The target is an acylphosphatase from Micrococcaceae, a small enzyme of a family that hydrolyzes acyl phosphates. The site lies along a helix and the strands beside it, with loops at its edge. The binder is a nanobody of 113 residues, numbered sequentially along the chain rather than by an antibody scheme.

Target sequence: MSAEHHTHDTGGQQTDAAVTAAEAMAHGMVQGVGFRYRTRERAEALGVEGSAVNLPDGSVCVTVQGSADAVAALIDWLRSPRTPGRVERLDVRQIEVRGDRGGFEVG

Starting nanobody: DVQLVESGGGLVQPGGSLRLSCAASESTLSSYAIAWYRQGPGEQRELVAVITRIGFGLYADSVKGRFTISRDNAKNMVYLLMSNLRPEDTAVYYCNRSSSGPWGQGTQVTVSS

This is the structural model for those sequences.
Amino acid sequence: MSAEHHTHDTGGQQTDAAVTAAEAMAHGMVQGVGFRYRTRERAEALGVEGSAVNLPDGSVCVTVQGSADAVAALIDWLRSPRTPGRVERLDVRQIEVRGDRGGFEVG
Amino acid sequence: DVQLVESGGGLVQPGGSLRLSCAASESTLSSYAIAWYRQGPGEQRELVAVITRIGFGLYADSVKGRFTISRDNAKNMVYLLMSNLRPEDTAVYYCNRSSSGPWGQGTQVTVSS
């Protein structure tokens, strides 16, 4: 199928590829070090939606939504040495896909 | 650049289990997120599950709670454990480093009583 709609590369091109969503709670030296903004840059490069939000306990709650490949790539990046600060632990869980968020926000 | 090879498919009764394997002969799978896809007769290929490089699994809604993706980096393998199989799980299953291909031959899973 070669429909104008941009079918993702899941084979059979009739419908859009399934999207998935995850929540990653980053713990460590992750606030005040540019972590949320670098996460947004990476998310934008990968084409995922979501958010990165500072929490009162010093952690950052990252939500991401997009193709499985892009979501997996962001999760792997969050644990990479390329993040600012120091991520000591990343607690990840799959969450439900929500309606279109229109981008990646920081808070 | 690396040929991935799927195996472990077969004929199974509803409610049964199978474990699919994804292997690479010349490359280290541990450097990549790896995904399983499936394609039923006359259907579009759809994502089943993906495992991140760090070992976190993500699943399509249709298989959550029944399928488990895992990796064994020492053996350079990725697995899909399928439990509580249903006729609608009948498909050719493929593993891949990318959602766009290239695709291998896949492994047929047929769930039928």
């Amino acid at each position: 199928m070669s429909a104008e709609h941009h079918t993702h590369d899941t084979g059979g091109q009739q419908t859009d590829a399934a999207v998935t969503a995850a929540e990653a709670m980053a713990h460590g030296m992750v606030q005040g070090v540019g972590f949320r903004y670098r996460t947004r840059e990476r998310a934008e490069a990968l084409g995922v939606e979501g958010s990165a939000v500072n929490l009162p306990d010093g952690s950052v709650c990252v939500t991401v939504q997009g193709s499985a490949d892009a979501v997996a790539a962001l999760i792997d990046w969050l644990r990479s040495p390329r993040t600012p600060g120091r991520v000591e632990r990343l607690d990840v869980r799959q969450i439900e896909v929500r309606g279109d968020r229109g981008g990646f926000e920081v808070g | 650049d690396v040929q991935l090879v799927e195996s472990g498919g077969g004929l199974v009764q509803p409610g049964g289990s199978l474990r699919l394997s994804c292997a690479a002969s010349e490359s280290t799978l541990s450097s990549y997120a790896i995904a399983w896809y499936r394609q039923g007769p006359g259907e579009q290929r759809e994502l089943v599950a993906v495992i991140t490089r760090i070992g976190f699994g993500l699943y399509a809604d249709s298989v959550k709670g029944r399928f488990t993706i895992s990796r064994d980096n020492a053996k350079n393998m990725v697995y899909l454990l399928m439990s509580n199989l249903r006729p609608e799980d009948t498909a050719v299953y493929y593993c891949n480093r990318s959602s766009s291909g290239p695709w291998g031959q896949g492994t047929q899973v047929t769930v039928s009583s």

At the start, the nanobody works mostly through CDR2. Its V50, T52 and I54 lie along the target helix, which runs through A68, A72, I75 and R79, while its R53 and I54 make backbone hydrogen bonds to target D76. Binder F56 and L58 bridge from that helix to the strands. All structures here are computed, and every verdict on binding is a prediction from a modeled interface, not a measurement.

## Step 1: Positions 56 and 100

Problem: Binder F56, in CDR2, rests against target I75, V92, R93 and Q94, while S100 in CDR3 has no lasting contact. What does F56Y/S100W do?

Solution: The pair is strongly disfavored by the calculation, and no reliable pose emerges. Tyrosine's hydroxyl may be awkward on a partly nonpolar patch, but the bulky tryptophan could also be responsible.

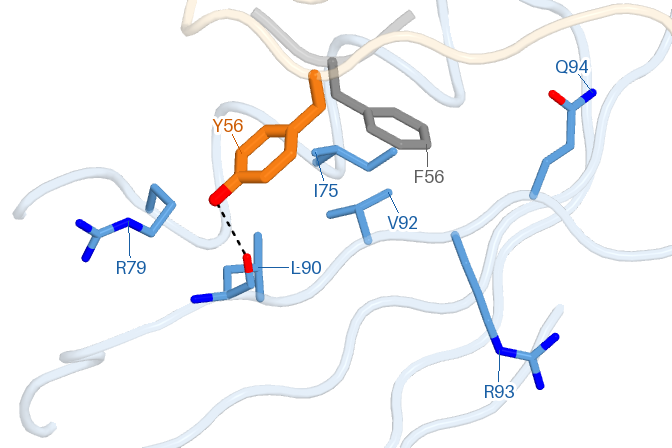
F56Y near target I75, V92, R93 and Q94, with the old side chain gray, the new one orange and target residues blue. Dashes in these pictures mark polar contacts in a single prediction; the discussion ignores those that don't recur across predictions.

## Step 2: Positions 53 and 99

Problem: Binder R53 has a backbone hydrogen bond to target D76, and S99 in CDR3 just grazes target D69. How does R53H/S99K fare?

Solution: It is predicted to bind far worse, and the model cannot place it with confidence. Histidine gives up most of the positive charge beside an aspartate, though no contacts are available to show which substitution matters.

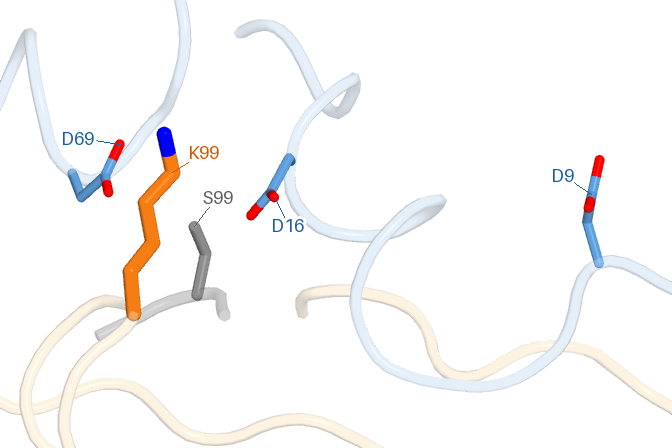
S99K with target D9, D16 and D69.

## Step 3: Positions 52 and 100

Problem: Binder T52 sits against A72 and I75 on the target helix, and S100 has no regular partner. What follows from T52N/S100R?

Solution: Predicted binding is sharply reduced, with no dependable pose. Asparagine's polar amide may be a poor match for two nonpolar neighbors, but its effect cannot be separated from the arginine's.

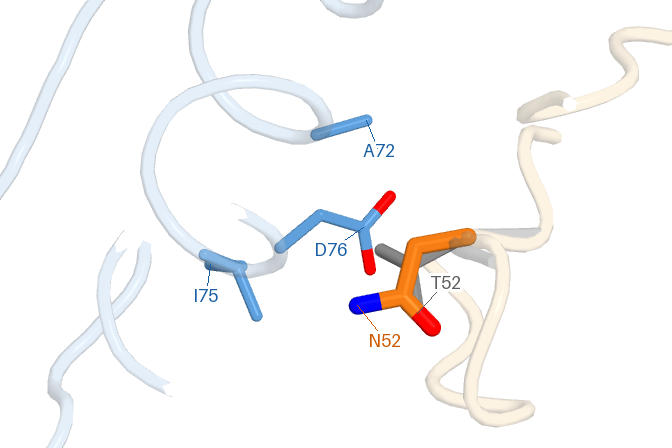
T52N with target A72, I75 and D76.

## Step 4: Positions 56 and 59

Problem: Binder F56 spans target I75 and the V92 to Q94 strand, while Y59, also in CDR2, brushes target T20 and Q94. What is the effect of F56W/Y59R?

Solution: The variant is far inferior by the score, and its placement is uncertain. Tryptophan may be too large for the space between helix and strand, or the new charge at 59 may interfere.

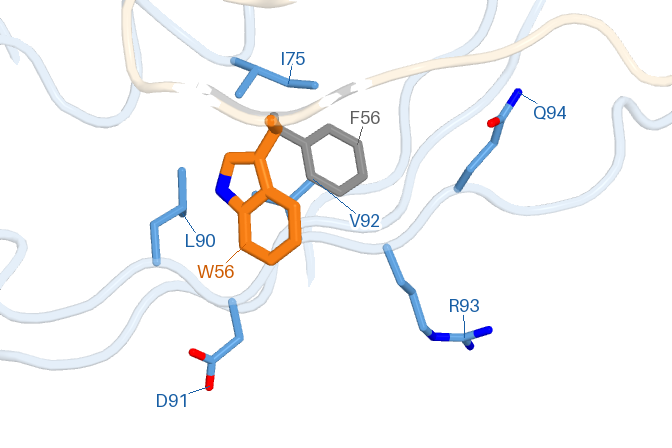
F56W with target I75, V92, R93 and Q94.

## Step 5: Positions 31 and 33

Problem: In CDR1, binder S31 has no stable contact, and A33 only skims target A72 and D76. Where does S31D/A33I lead?

Solution: This is a better predicted binder and becomes the best design so far. I33 presses against target A72 and A73, while D31 finds no steady partner. Binder L47 trades target A68 for A18, V50 also leaves A68, and F56 loses target Q94. Isoleucine plausibly fills the room that two small alanines leave on the helix surface, although it is not tested apart from D31. Both substitutions carry forward.

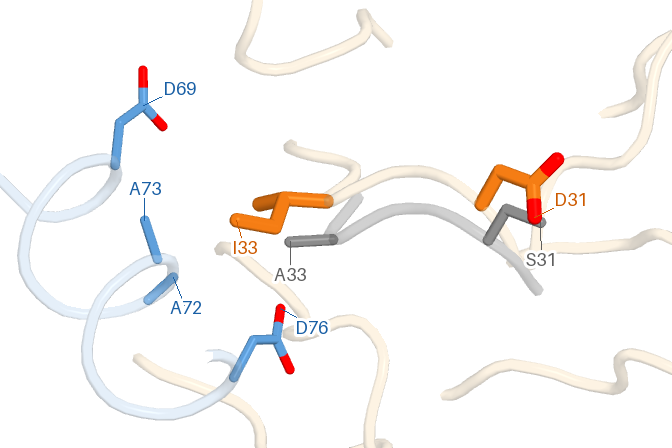
S31D/A33I with target D69, A72, A73 and D76.

## Step 6: Positions 53 and 56

Problem: Binder R53 lies against target D76 and makes a backbone hydrogen bond to it, while F56 covers target I75, V92 and R93. What happens with R53N/F56V?

Solution: Predicted binding drops steeply, and no trustworthy pose remains. Valine may be too short to replace the ring, and asparagine removes a charge next to D76. Either could contribute.

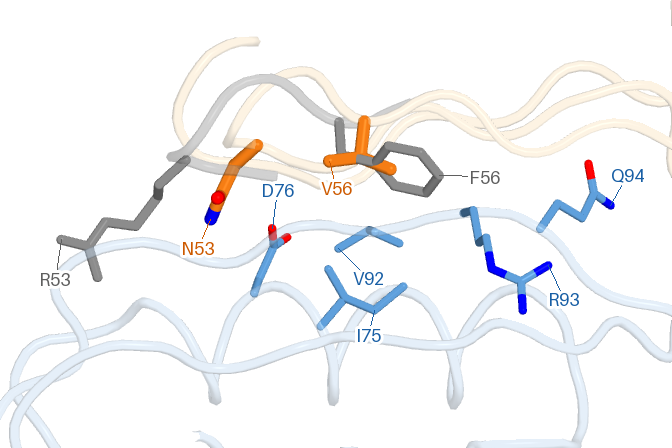
R53N/F56V with target I75, D76, V92 and R93.

## Step 7: Positions 54 and 56

Problem: Binder I54 meets target I75 and R79, with a backbone hydrogen bond to D76. Nearby, binder F56 touches target I75, V92 and R93. How does I54T/F56L compare?

Solution: It is a much poorer predicted binder, without a settled pose. Both substitutions trim nonpolar surface around target I75, which may leave too little to anchor the loop.

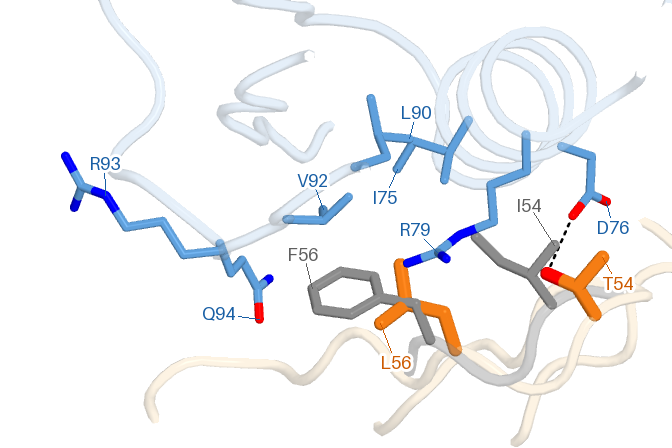
I54T/F56L with target I75, D76, R79 and V92.

## Step 8: Positions 99 and 101

Problem: Neither S99 nor G101 in the binder's CDR3 now touches the target consistently. What comes of S99R/G101E?

Solution: The pair is favored by the calculation, and both substitutions join the best design so far. Neither R99 nor E101 makes a steady contact, so the interface offers no explanation. A change in the loop's shape or charge distribution is one possibility.

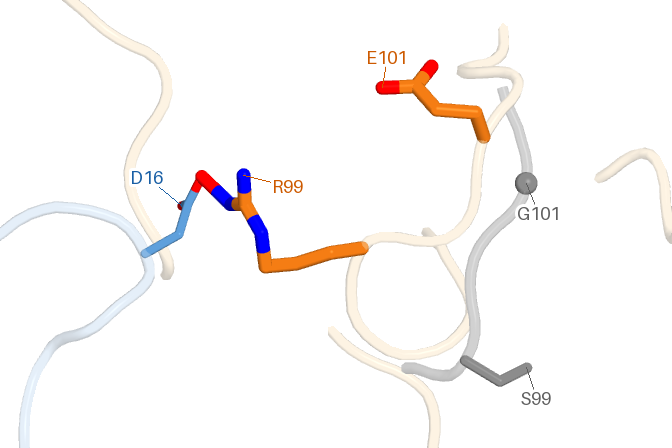
S99R/G101E with target D16.

## Step 9: Positions 33 and 54

Problem: Binder I33 covers target A72 and A73, and I54 rests on target I75 and R79 while hydrogen bonding to D76. What does I33P/I54L bring?

Solution: The variant is predicted to bind much worse. P33 reaches only A72. L54 keeps R79 and the backbone hydrogen bond but loses I75, and binder L58 comes away from A72. Thinner packing along the helix is the likely cost. Leucine is as large as isoleucine, so the lost I75 contact suggests that branching matters.

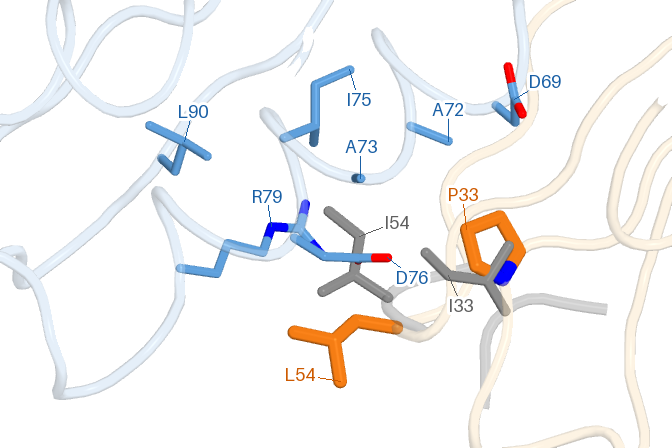
I33P/I54L with target A72, A73, I75, D76 and R79.

## Step 10: Positions 33 and 59

Problem: Binder I33 lies over target A72 and A73, and Y59 now has a backbone hydrogen bond to target Q94. How is I33V/Y59V judged?

Solution: It is heavily disfavored by the calculation, which finds no convincing pose. Valine is one carbon short of isoleucine and may cover the alanines less well, but the change at 59 could matter too.

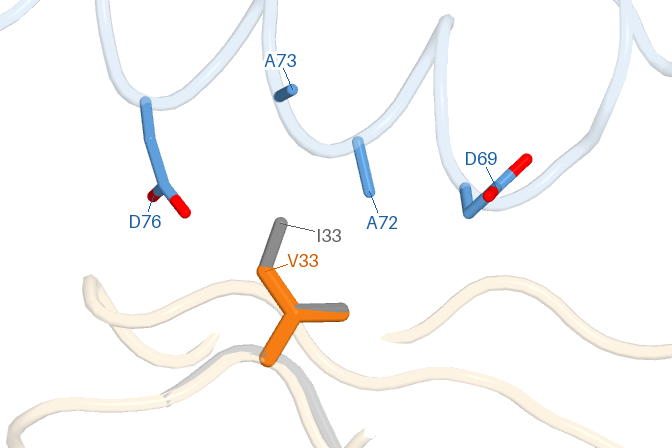
I33V with target D69, A72, A73 and D76.

## Step 11: Positions 33 and 53

Problem: Binder I33 contacts target A72 and A73. Binder R53 packs against target D76, with both a backbone hydrogen bond and a salt bridge. What results from I33H/R53Y?

Solution: Predicted binding is greatly reduced. H33 touches A72 but not A73. Y53 retains the packing and hydrogen bond but cannot form the salt bridge, and binder L47 regains target A68. A flat, polar histidine probably suits the alanines poorly, though the lost charge pair may contribute.

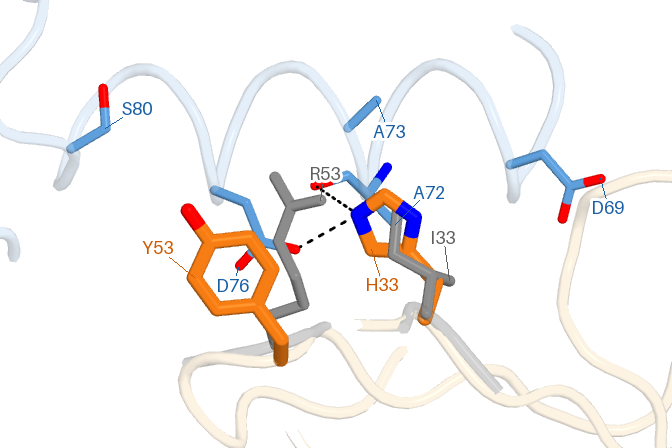
I33H/R53Y with target A72, A73 and D76.

## Step 12: Positions 53 and 99

Problem: Binder R53 engages target D76 through packing, a salt bridge and a backbone hydrogen bond, while R99 has no fixed partner. What does R53A/R99K change?

Solution: Predicted binding is essentially unchanged, and the best design so far stands. The pose shifts, A53 keeps only the backbone hydrogen bond, and K99 grazes target D69. The salt bridge therefore looks dispensable, at least in this pairing, so lost charge at 53 is a weak explanation for the earlier declines.

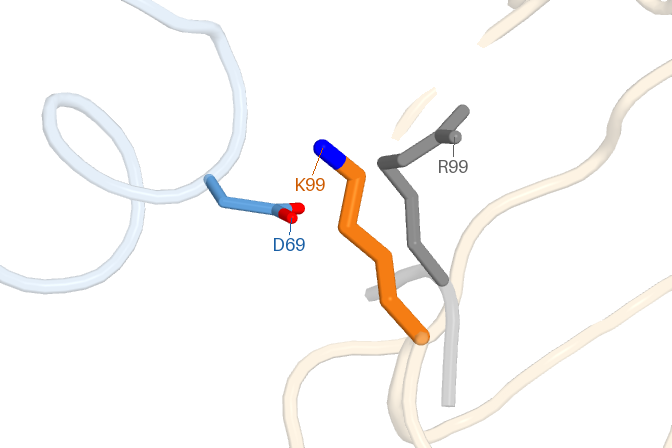
R99K with target D69.

## Step 13: Position 52

Problem: Binder T52 faces A72 and I75 on the target helix. What does T52Q do by itself?

Solution: It is predicted to bind far worse, with no reliable placement. This time the effect belongs to a single substitution. Glutamine is probably too long and polar for this close, nonpolar spot, which would also fit the result with asparagine.

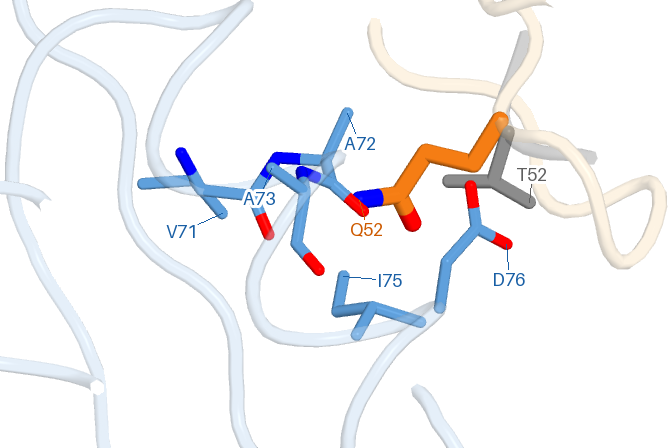
T52Q with target V71, A72, I75 and D76.

## Step 14: Position 52

Problem: Binder T52 is still in place against target A72 and I75. How does T52A perform?

Solution: Predicted binding is improved, and T52A is carried into the best design so far. A52 touches only A72, but neighboring binder I54 gains packing against target D76. A small side chain likely lets CDR2 settle more snugly on the helix, where the larger amides would crowd it.

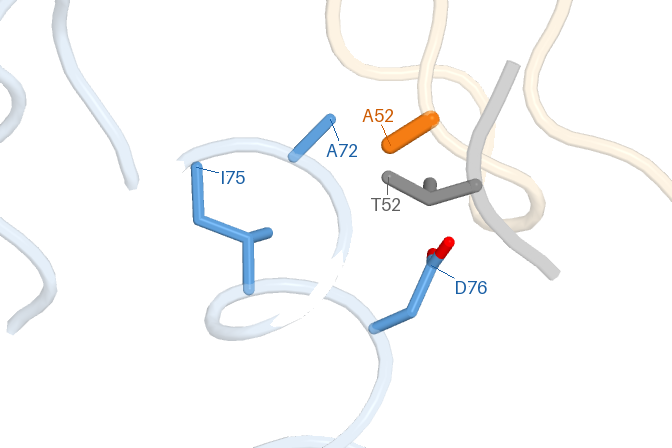
T52A with target A72, I75 and D76.

## Step 15: Position 101

Problem: Binder E101 makes glancing contact with Q14 in a target loop. What is the effect of E101S?

Solution: The two designs are about level by the score, so E101 stays. S101 has no steady contact, suggesting that neither the charge nor the brush with Q14 contributes much.

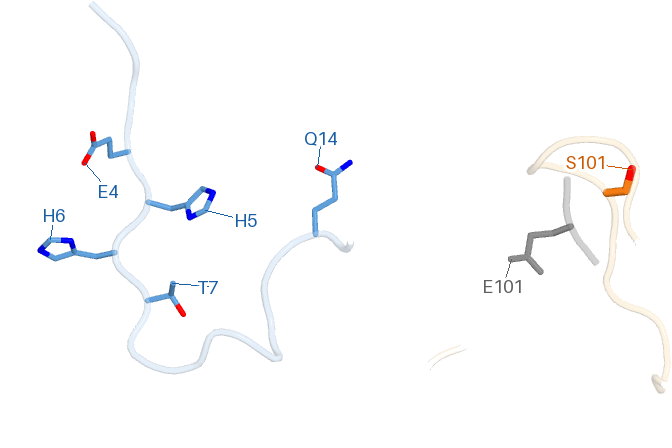
E101S with target H5, H6, T7 and Q14.

## Step 16: Position 101

Problem: Binder E101 only just reaches target Q14. What happens with E101D, which keeps the charge on a shorter side chain?

Solution: Predicted binding holds roughly steady, and the substitution is not kept. D101 has no regular partner either, as expected for a position at the fringe of the interface.

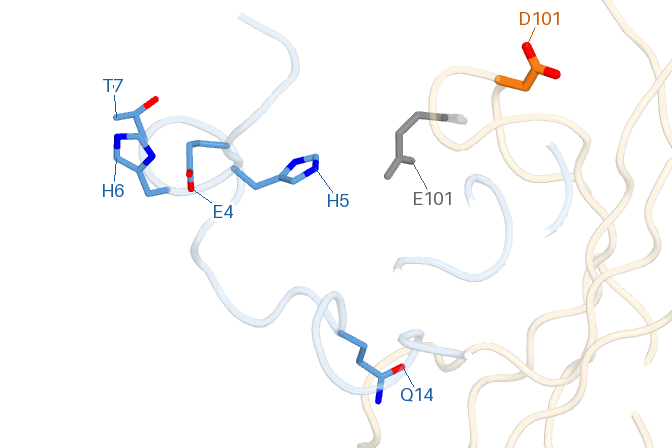
E101D with target H5, H6, T7 and Q14.

## Step 17: Positions 59 and 101

Problem: Binder Y59 makes a backbone hydrogen bond to target Q94, and E101 lightly touches target Q14. How does Y59I/E101L fare?

Solution: It is a comparable predicted binder, so the best design so far remains. I59 preserves the hydrogen bond, L101 has no lasting contact, and binder L58 picks up target A68. The bond evidently does not need tyrosine's ring. This result also makes position 33 the likelier cause of the decline with I33V/Y59V, without proving it.

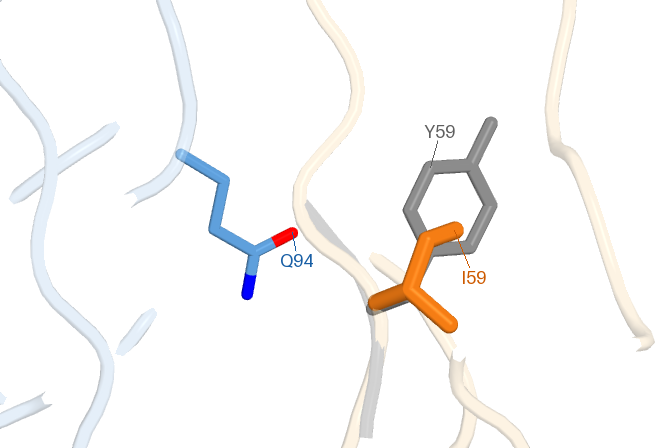
Y59I with target Q94.

## What this target wants

The best design overall comes from step 14 and carries S31D/A33I/T52A/S99R/G101E. It is predicted to bind far better than the starting nanobody, and its interface is modeled with confidence.

Final nanobody: DVQLVESGGGLVQPGGSLRLSCAASESTLSDYIIAWYRQGPGEQRELVAVIARIGFGLYADSVKGRFTISRDNAKNMVYLLMSNLRPEDTAVYYCNRSRSEPWGQGTQVTVSS

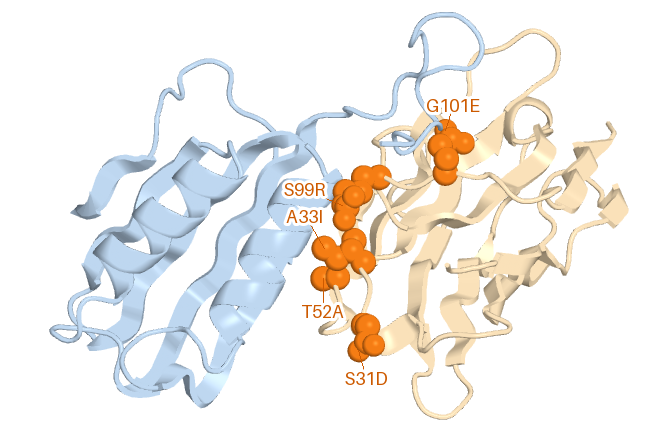
The final complex, with the target pale blue, the binder pale orange and side chains that differ from the start as orange spheres.

The predictions favor a close, largely nonpolar fit to the target helix. The clearest evidence is at binder position 52, where alanine is preferred over threonine against target A72. Binder I33 covers target A72 and A73, I54 lies along I75, D76 and R79, and F56 and L58 connect the helix to the strand ending at Q94. Every variant replacing I33, I54 or F56 is strongly disfavored, although each includes a second substitution.

Backbone hydrogen bonds from binder 53 and 54 to target D76, and from binder 59 to target Q94, hold the edges. Alanine at 53 and isoleucine at 59 preserve their bonds and appear tolerated, though the other variants there fare poorly. Binder R45, L47, V50 and S98 add contacts with target T15, A18, A68 and D69, respectively. Position 101 accepts varied side chains, and the gain from S99R/G101E remains unexplained.

The predictions thus favor keeping 52 small, isoleucine at 33 and 54, and phenylalanine at 56. They argue against a larger polar residue at 52, and against trimming or reshaping the nonpolar side chains around target A72, A73 and I75.